# A nanobody against a PadR family regulator

The surface this nanobody covers is made of two helical stretches, a short strand and the loops beside them, with small and hydrophobic side chains set among acidic ones. It belongs to a PadR family transcriptional regulator from Oscillospiraceae.

Target sequence: MSIKGSFKKGSLDMLVLALLTSGDKYGYEISQAIGERGSSVLRLPEGSLYPTLYRLEKDGHISSYRKQVGERRMRIYYHLEATGAEKLTELIEEYNAVNEAIQKILSGLGE

Starting nanobody: QVQLVESGGGLVQPGRSLRLSCAASGYTISGAAMAWYRQAPGKQRELVASIYTDDRIIYADSVKGRFTISRDNGKNTVYLQMNSLKPEDTAVYYCNVITESYWGQGTQVTVSS

This is the structural model for those sequences.
């Protein structure tokens, strides 16, 4: 098991919800955005994302709909819901609090 | 450096209107996801309304149809127009930059006869 795999699992809810603040997206778009913005450290196969999407939808944080793209292709798009926006705020606050605590410990060691 | 300053709160009778303002400095709101939250005493903070980078808007069910979020990028300011106010809207209202977790100090809204 890689360190990358452990960090992805712990952060994925927050990253998915954050990406949806800029518009509805389909699964491949979300996966690609994570890889691009995470400098490829967080690259994940599209299939590894779908358990997270399923759980977020089941919890009411996102919703999905089918959209026809072109004549023969249907894609499933995901939409951020109000409870998902609230969850994102909580997740970012928790992440920032943990990161700040870690930085205080690390900076104290450099004294 | 980043400041969000809410204003426009006050004491009003039920059925009246208030307009809240959130002026940002040290941060440009025109490409940001912005939200209004509120917190009543003894309750958890809850989302009221949000406006996203593509100008999509989400409202809490309890305020839909009565409240309107908007922004003026030229004034770097987000607004919350609150119509048909009810006693249950009584809370401190906070402006928030969603992805950066910047918060204002809040403005009190009290709806009481």
């Amino acid at each position: 098991m890689s360190i990358k795999g452990s960090f992805k699992k712990g952060s994925l809810d927050m990253l998915v919800l954050a990406l949806l603040t800029s518009g509805d997206k389909y699964g491949y778009e979300i996966s690609q955005a994570i890889g691009e913005r995470g400098s490829s450290v967080l690259r994940l196969p599209e299939g590894s994302l779908y358990p997270t999407l399923y759980r977020l939808e089941k919890d009411g944080h996102i919703s999905s709909y089918r959209k026809q793209v072109g004549e023969r292709r249907m894609r499933i798009y995901y939409h951020l819901e109000a409870t998902g926006a609230e969850k994102l705020t909580e997740l970012i606050e928790e992440y920032n609090a943990v990161n700040e605590a870690i930085q205080k410990i690390l900076s104290g060691l450099g004294e | 450096q980043v400041q969000l300053v809410e204003s426009g709160g006050g004491l009003v009778q039920p059925g009246r209107s208030l307009r809240l303002s959130c002026a940002a400095s040290g941060y440009t709101i025109s490409g940001a996801a912005m939200a209004w939250y509120r917190q009543a005493p003894g309750k958890q903070r809850e989302l009221v309304a949000s406006i996203y980078t593509d100008d999509r808007i989400i409202y809490a069910d309890s305020v839909k149809g009565r409240f309107t979020i908007s922004r003026d990028n030229g004034k770097n300011t987000v607004y919350l127009q609150m119509n048909s106010l009810k006693p249950e809207d009584t809370a401190v209202y906070y402006c928030n930059v969603i992805t950066e977790s910047y918060w204002g100090q809040g403005t009190q809204v009290t709806v009481s006869s």

We number residues sequentially along each chain, without an antibody numbering scheme. Every structure here is modelled, and every verdict on binding is a prediction drawn from those models rather than a measurement.

At the outset, the binder's framework lies along one target helix. Binder Tyr37 and Trp103 rest on target Thr89, Leu47 sits against target Ala82 and Glu86, and Arg45 forms a salt bridge with target Glu93. The CDR2 and CDR3 loops supply the remaining contacts.

## 1. D54E/I58Y

We begin with a pair of edits in CDR2. Binder Asp54 only grazes target Ser22 and Gly23, while Ile58 packs against target Ala82.

Against the starting design, D54E/I58Y is predicted to leave us with a poorer binder. The model cannot place it confidently, so we have no new contacts to read. Both side chains grow, and either could be responsible. We keep the starting design.

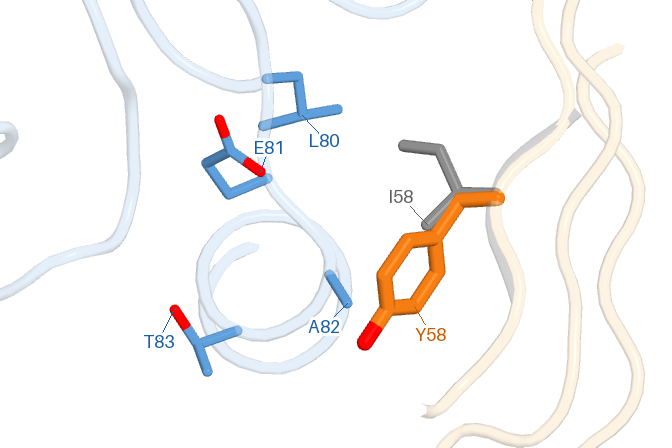
I58Y laid onto the earlier pose near target Leu80, Glu81, Ala82 and Thr83, with the old side chain gray, the new one orange and target residues blue. Dashes in these pictures mark polar contacts in a single prediction; the description keeps to bonds found in a majority of the models.

## 2. I58R/I98N

Now two binder isoleucines become polar. Ile58 is the one on target Ala82, and Ile98, in CDR3, leans on target Leu88.

Basically, I58R/I98N pushes predicted binding far downward, and no reliable pose emerges. Giving up two hydrophobic contacts is a plausible cause, though we cannot divide the loss between them. Neither edit stays.

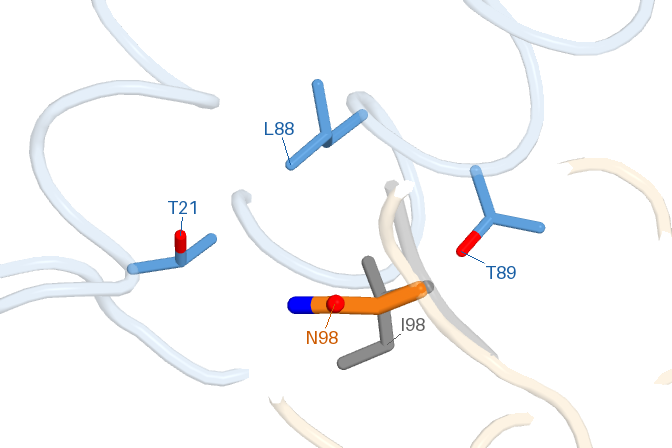
I98N overlaid on the earlier pose, with target Thr21, Leu88 and Thr89.

## 3. Y52L

Binder Tyr52, in CDR2, lays its ring against target Thr21 and Leu80. Y52L substitutes a smaller, aliphatic side chain.

The Y52L variant is expected to show stronger binding than the starting design. Leucine keeps the contact with target Thr21, though not with Leu80, and neighboring binder Thr53 now packs against target Ser22. Perhaps leucine's shape lets the loop settle closer. This becomes the best design so far.

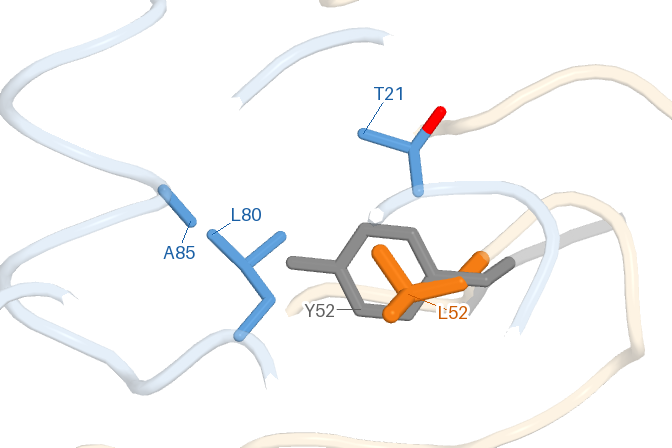
Y52L beside target Thr21, Leu80 and Ala85.

## 4. I58V

I58V trims a single carbon from binder Ile58, which rests on target Ala82.

Against the best design so far, this edit is predicted to leave the binder weaker. Valine still reaches target Ala82, but binder Leu52 loses its packing on target Thr21, and binder Arg56 loses its packing on target Gly23. That extra carbon may help seat the whole CDR2 loop. Isoleucine stays.

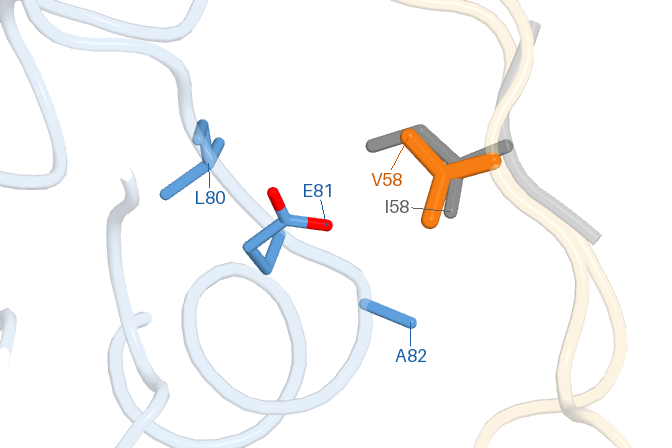
I58V with target Leu80, Glu81 and Ala82.

## 5. I98R

Here binder Ile98, the partner of target Leu88, becomes a long, positively charged arginine.

Basically, I98R drives expected binding sharply downward, and the binder's placement becomes uncertain. The target helix does carry acidic residues, but this position faces a leucine, where burying a charge is likely to be costly. We retain Ile98.

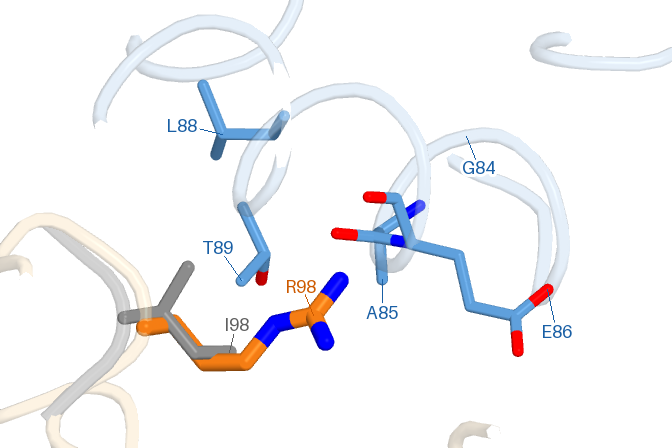
I98R laid onto the earlier pose near target Ala85, Glu86, Leu88 and Thr89.

## 6. T99S

Next door in CDR3, binder Thr99 lightly brushes target Thr21 and Ile92. T99S keeps its hydroxyl and removes its methyl group.

The T99S variant is predicted to bind more weakly than the best design so far. Serine still skims target Ile92 but no longer reaches Thr21. The methyl probably fills a little space between them, so even a light contact may matter. The edit is dropped.

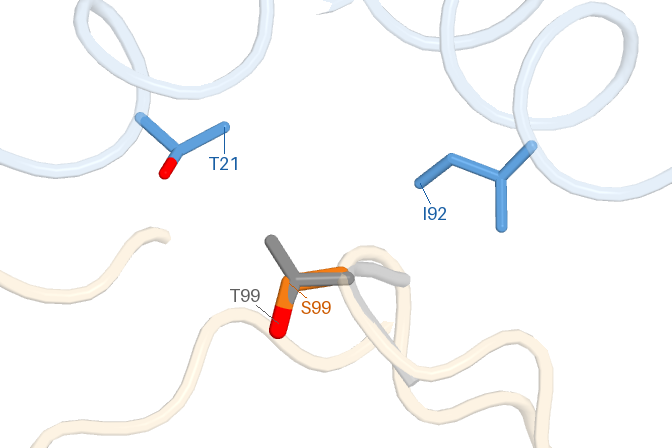
T99S with target Thr21 and Ile92.

## 7. I58Y

We now take I58Y alone, in the binder carrying Leu52. It puts an aromatic ring where isoleucine meets target Ala82.

Against the best design so far, I58Y is predicted to leave a much poorer binder, with no trustworthy pose. Taken with the valine result, this suggests a close fit, in which valine is too short and tyrosine too bulky. Ile58 remains.

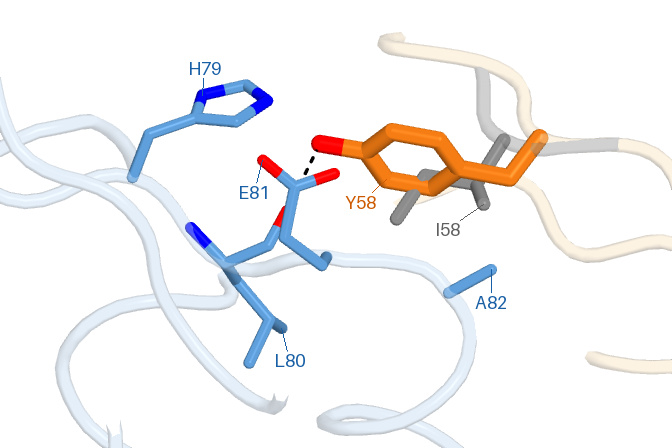
I58Y near target His79, Leu80, Glu81 and Ala82.

## 8. R56Q

Binder Arg56, in CDR2, is busy in the best design so far. It forms a salt bridge with target Asp24, hydrogen-bonds to target His79 and the backbone of Leu20, and packs against Gly23 and His79. R56Q makes it shorter and neutral.

Basically, R56Q pushes predicted binding upward. Glutamine only grazes target Gly23, Asp24 and His79, but binder Leu52 gains packing on target Leu80, and binder Trp103 on target Glu93. Exposed salt bridges often contribute little, because both charges must shed water, and arginine may have hindered a better fit elsewhere. We carry Gln56 forward with Leu52.

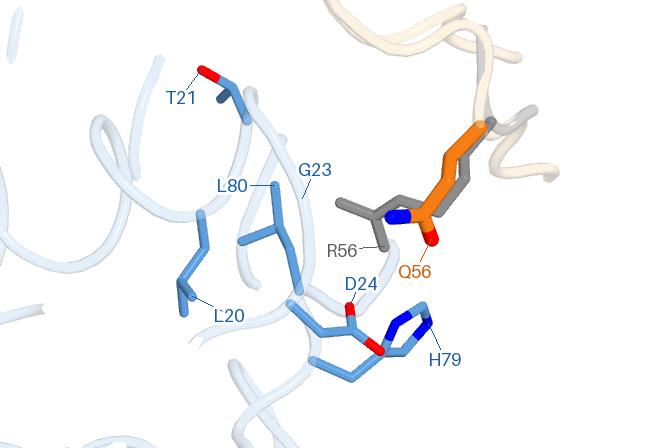
R56Q among target Leu20, Gly23, Asp24 and His79.

## 9. L52F

Binder Leu52 now sits against both Thr21 and Leu80 of the target. L52F returns a ring to this position, without tyrosine's hydroxyl.

The L52F variant is expected to show far weaker binding than the best design so far, and its pose is in doubt. A rigid ring may suit this spot less well than leucine. Yet tyrosine docked here in the starting design, so bulk alone cannot explain a drop this large. We keep Leu52.

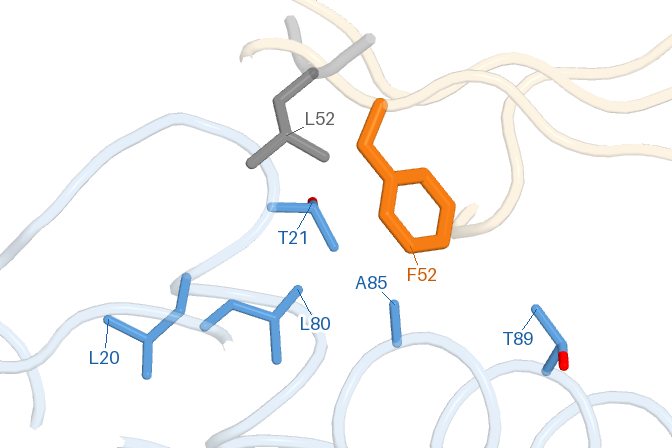
L52F with target Leu20, Thr21, Leu80 and Ala85.

## 10. I98V/T99W

In CDR3, we shrink binder Ile98, which contacts target Leu88, and greatly enlarge Thr99, which skims target Thr21 and Ile92.

Against the best design so far, I98V/T99W is predicted to leave the binder much weaker. No dependable pose is found. Tryptophan could crowd the target, or valine could fall short of Leu88, and this design cannot separate the two. Both edits are discarded.

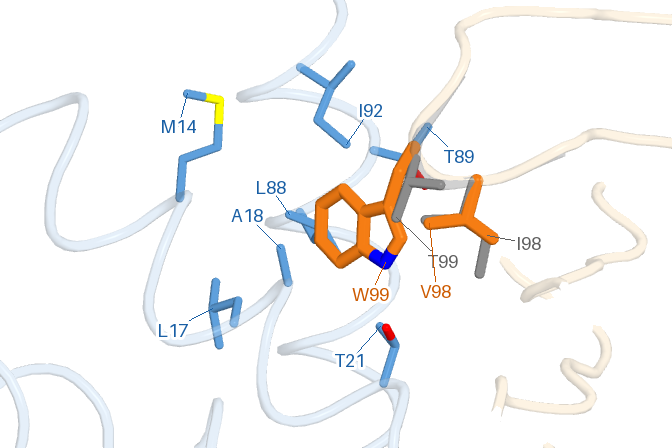
I98V/T99W overlaid on the earlier pose near target Leu17, Thr21, Leu88 and Ile92.

## 11. T99Y

T99Y changes only binder Thr99, bringing a ring to its light contact with target Thr21 and Ile92.

Basically, this edit sends predicted binding steeply downward, again without a settled pose. The likely lesson is that a residue which scarcely touches the target need not have much room around it. Threonine stays.

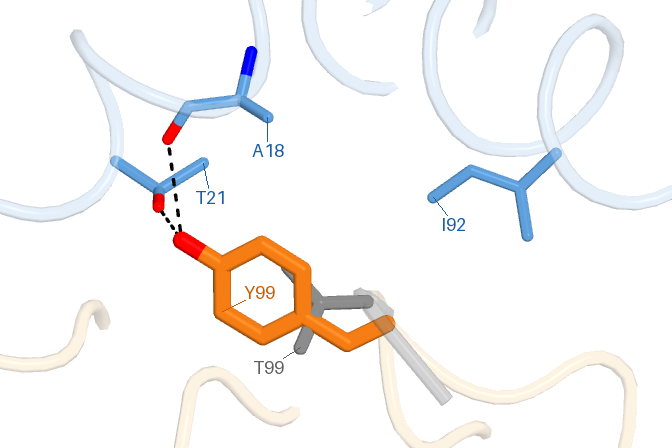
T99Y with target Ala18, Thr21 and Ile92.

## 12. L52I/D54S

Back in CDR2, binder Leu52 packs against target Thr21 and Leu80, and Asp54 now rests on target Ser22. One edit moves a side-chain branch closer to the backbone, and the other removes a charge.

The L52I/D54S variant is predicted to bind far more weakly than the best design so far. The model gives it no convincing placement. Either the altered branching or the loss of aspartate might unsettle the loop, and we take neither forward.

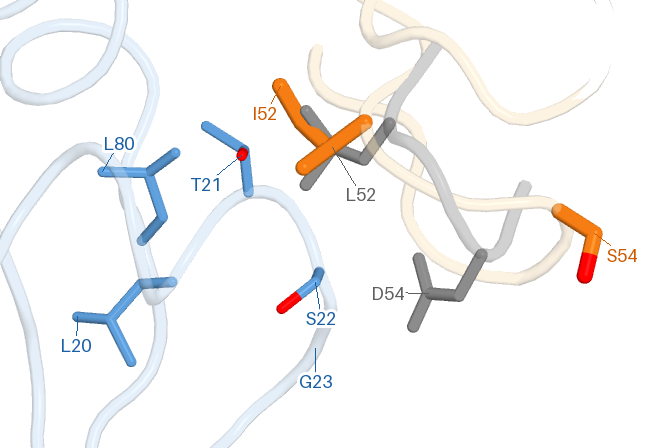
L52I/D54S laid onto the earlier pose, with target Thr21, Ser22, Gly23 and Leu80.

## 13. Y59N/T99V

These edits both fall on light contacts. Binder Tyr59, in CDR2, grazes target Ala82, and Thr99 grazes target Thr21 and Ile92.

Against the best design so far, Y59N/T99V is predicted to give a better binder. The new residues make the same faint contacts, while some packing disappears: binder Tyr37 on target Glu86, Ile58 on target Glu81, and Trp103 on target Glu93. So the contacts do not explain the gain. Valine has threonine's shape with a methyl replacing the hydroxyl, which may suit target Ile92, but we cannot credit either edit alone. Both join Leu52 and Gln56.

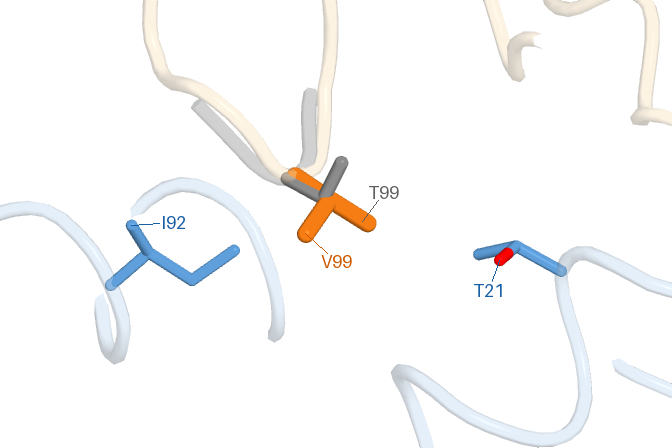
T99V with target Thr21 and Ile92.

## 14. A33Y/Q56S

Binder Ala33, in CDR1, packs against target Thr21, and in the current model Gln56 hydrogen-bonds to target His79. We enlarge the first and shorten the second.

Basically, A33Y/Q56S pushes expected binding a long way downward. Tyrosine still meets target Thr21, but serine holds no consistent contact. Elsewhere, binder Ile98 gains packing on target Thr89, and binder Ser101 a hydrogen bond to target Asn96. The ring may shift the binder, the lost bond to His79 may matter, or both. We keep Ala33 and Gln56.

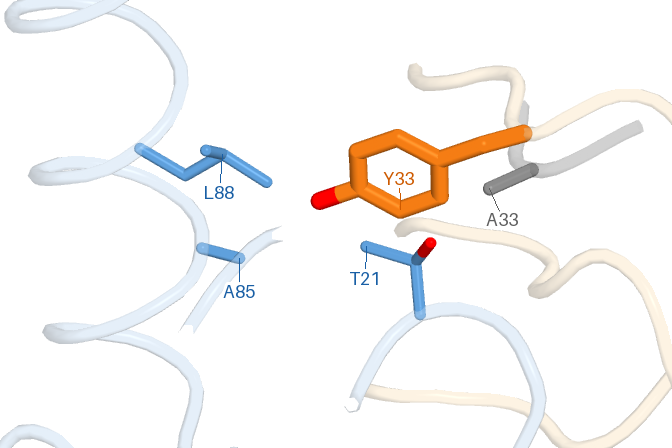
A33Y near target Thr21, Ala85 and Leu88.

## 15. N96R

The binder's own Asn96, in CDR3, only brushes target Thr89. N96R puts a long, positive side chain there.

The N96R variant is expected to show much weaker binding than the best design so far. Yet arginine packs against target Thr89 and forms a salt bridge with target Glu93, so its contacts do not account for the loss. One possibility is competition with binder Arg45 and Trp103, which already engage that glutamate. Asparagine stays.

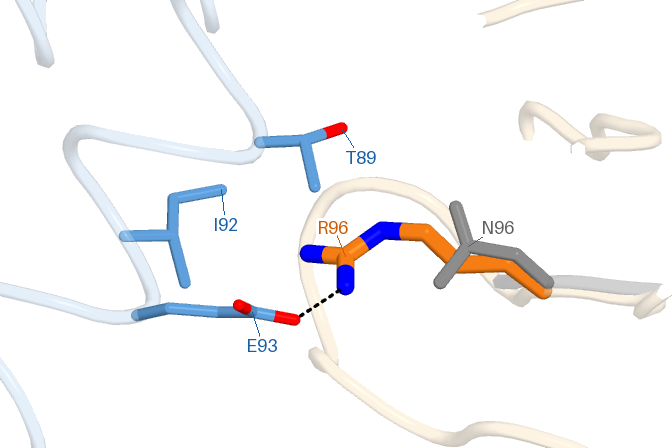
N96R with target Thr89, Ile92 and Glu93.

## 16. N59S

Binder Asn59 makes only glancing contact with target Ala82. N59S swaps it for a smaller polar residue.

Against the best design so far, N59S is predicted to leave binding essentially unchanged. Serine grazes target Ala82 just as asparagine does, suggesting that the interface hardly distinguishes them. We stay with Asn59.

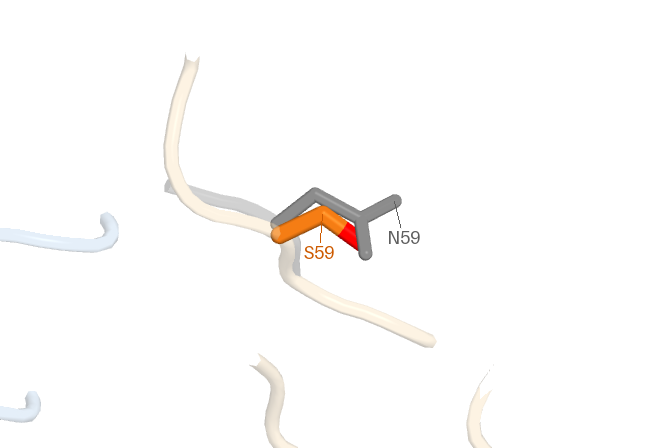
N59S, with no target residue close enough to be drawn.

## What this target wants from a binder

The best design overall is design 13, carrying Y52L/R56Q/Y59N/T99V. It is predicted to bind far better than the start, with a confidently modelled interface.

Final nanobody: QVQLVESGGGLVQPGRSLRLSCAASGYTISGAAMAWYRQAPGKQRELVASILTDDQIINADSVKGRFTISRDNGKNTVYLQMNSLKPEDTAVYYCNVIVESYWGQGTQVTVSS

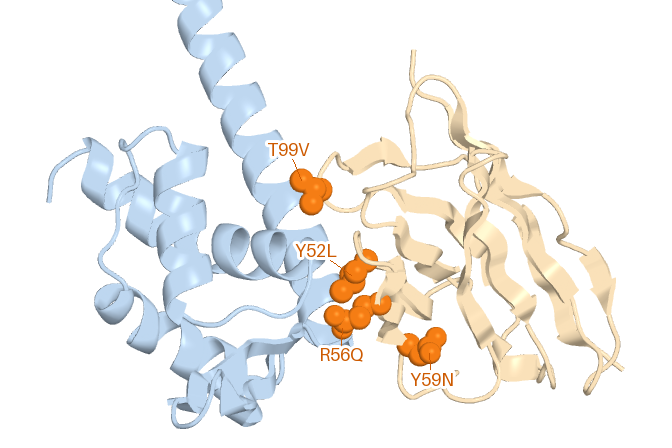
The whole final complex, with the target pale blue, the binder pale orange and the side chains that differ from the start as orange spheres.

The favored models all keep the framework contacts: binder Tyr37 and Trp103 on target Thr89, Leu47 on target Ala82 and Glu86, and Arg45 and Trp103 bonding to target Glu93. These positions were never edited, so we do not know what else they accept.

In the loops, the predictions favor aliphatic side chains of closely matched size. That means binder Leu52 against target Thr21 and Leu80, Ile58 against target Leu80 and Ala82, and Ile98 against target Leu88. Binder Ala33 also meets target Thr21, while Thr53 bonds to it backbone to backbone and packs on target Ser22.

At binder position 56, neutral glutamine near target His79 is preferred to arginine. Position 99 appears to want threonine or valine, though valine was tested only alongside Y59N. Position 59 accepts asparagine or serine about equally.

The predictions argue against rings at binder positions 52, 58 and 99, against shortening Ile58 or trimming Thr99 to serine, and against arginine at 96 or 98. On this surface, they favor a snug fit over an extra salt bridge.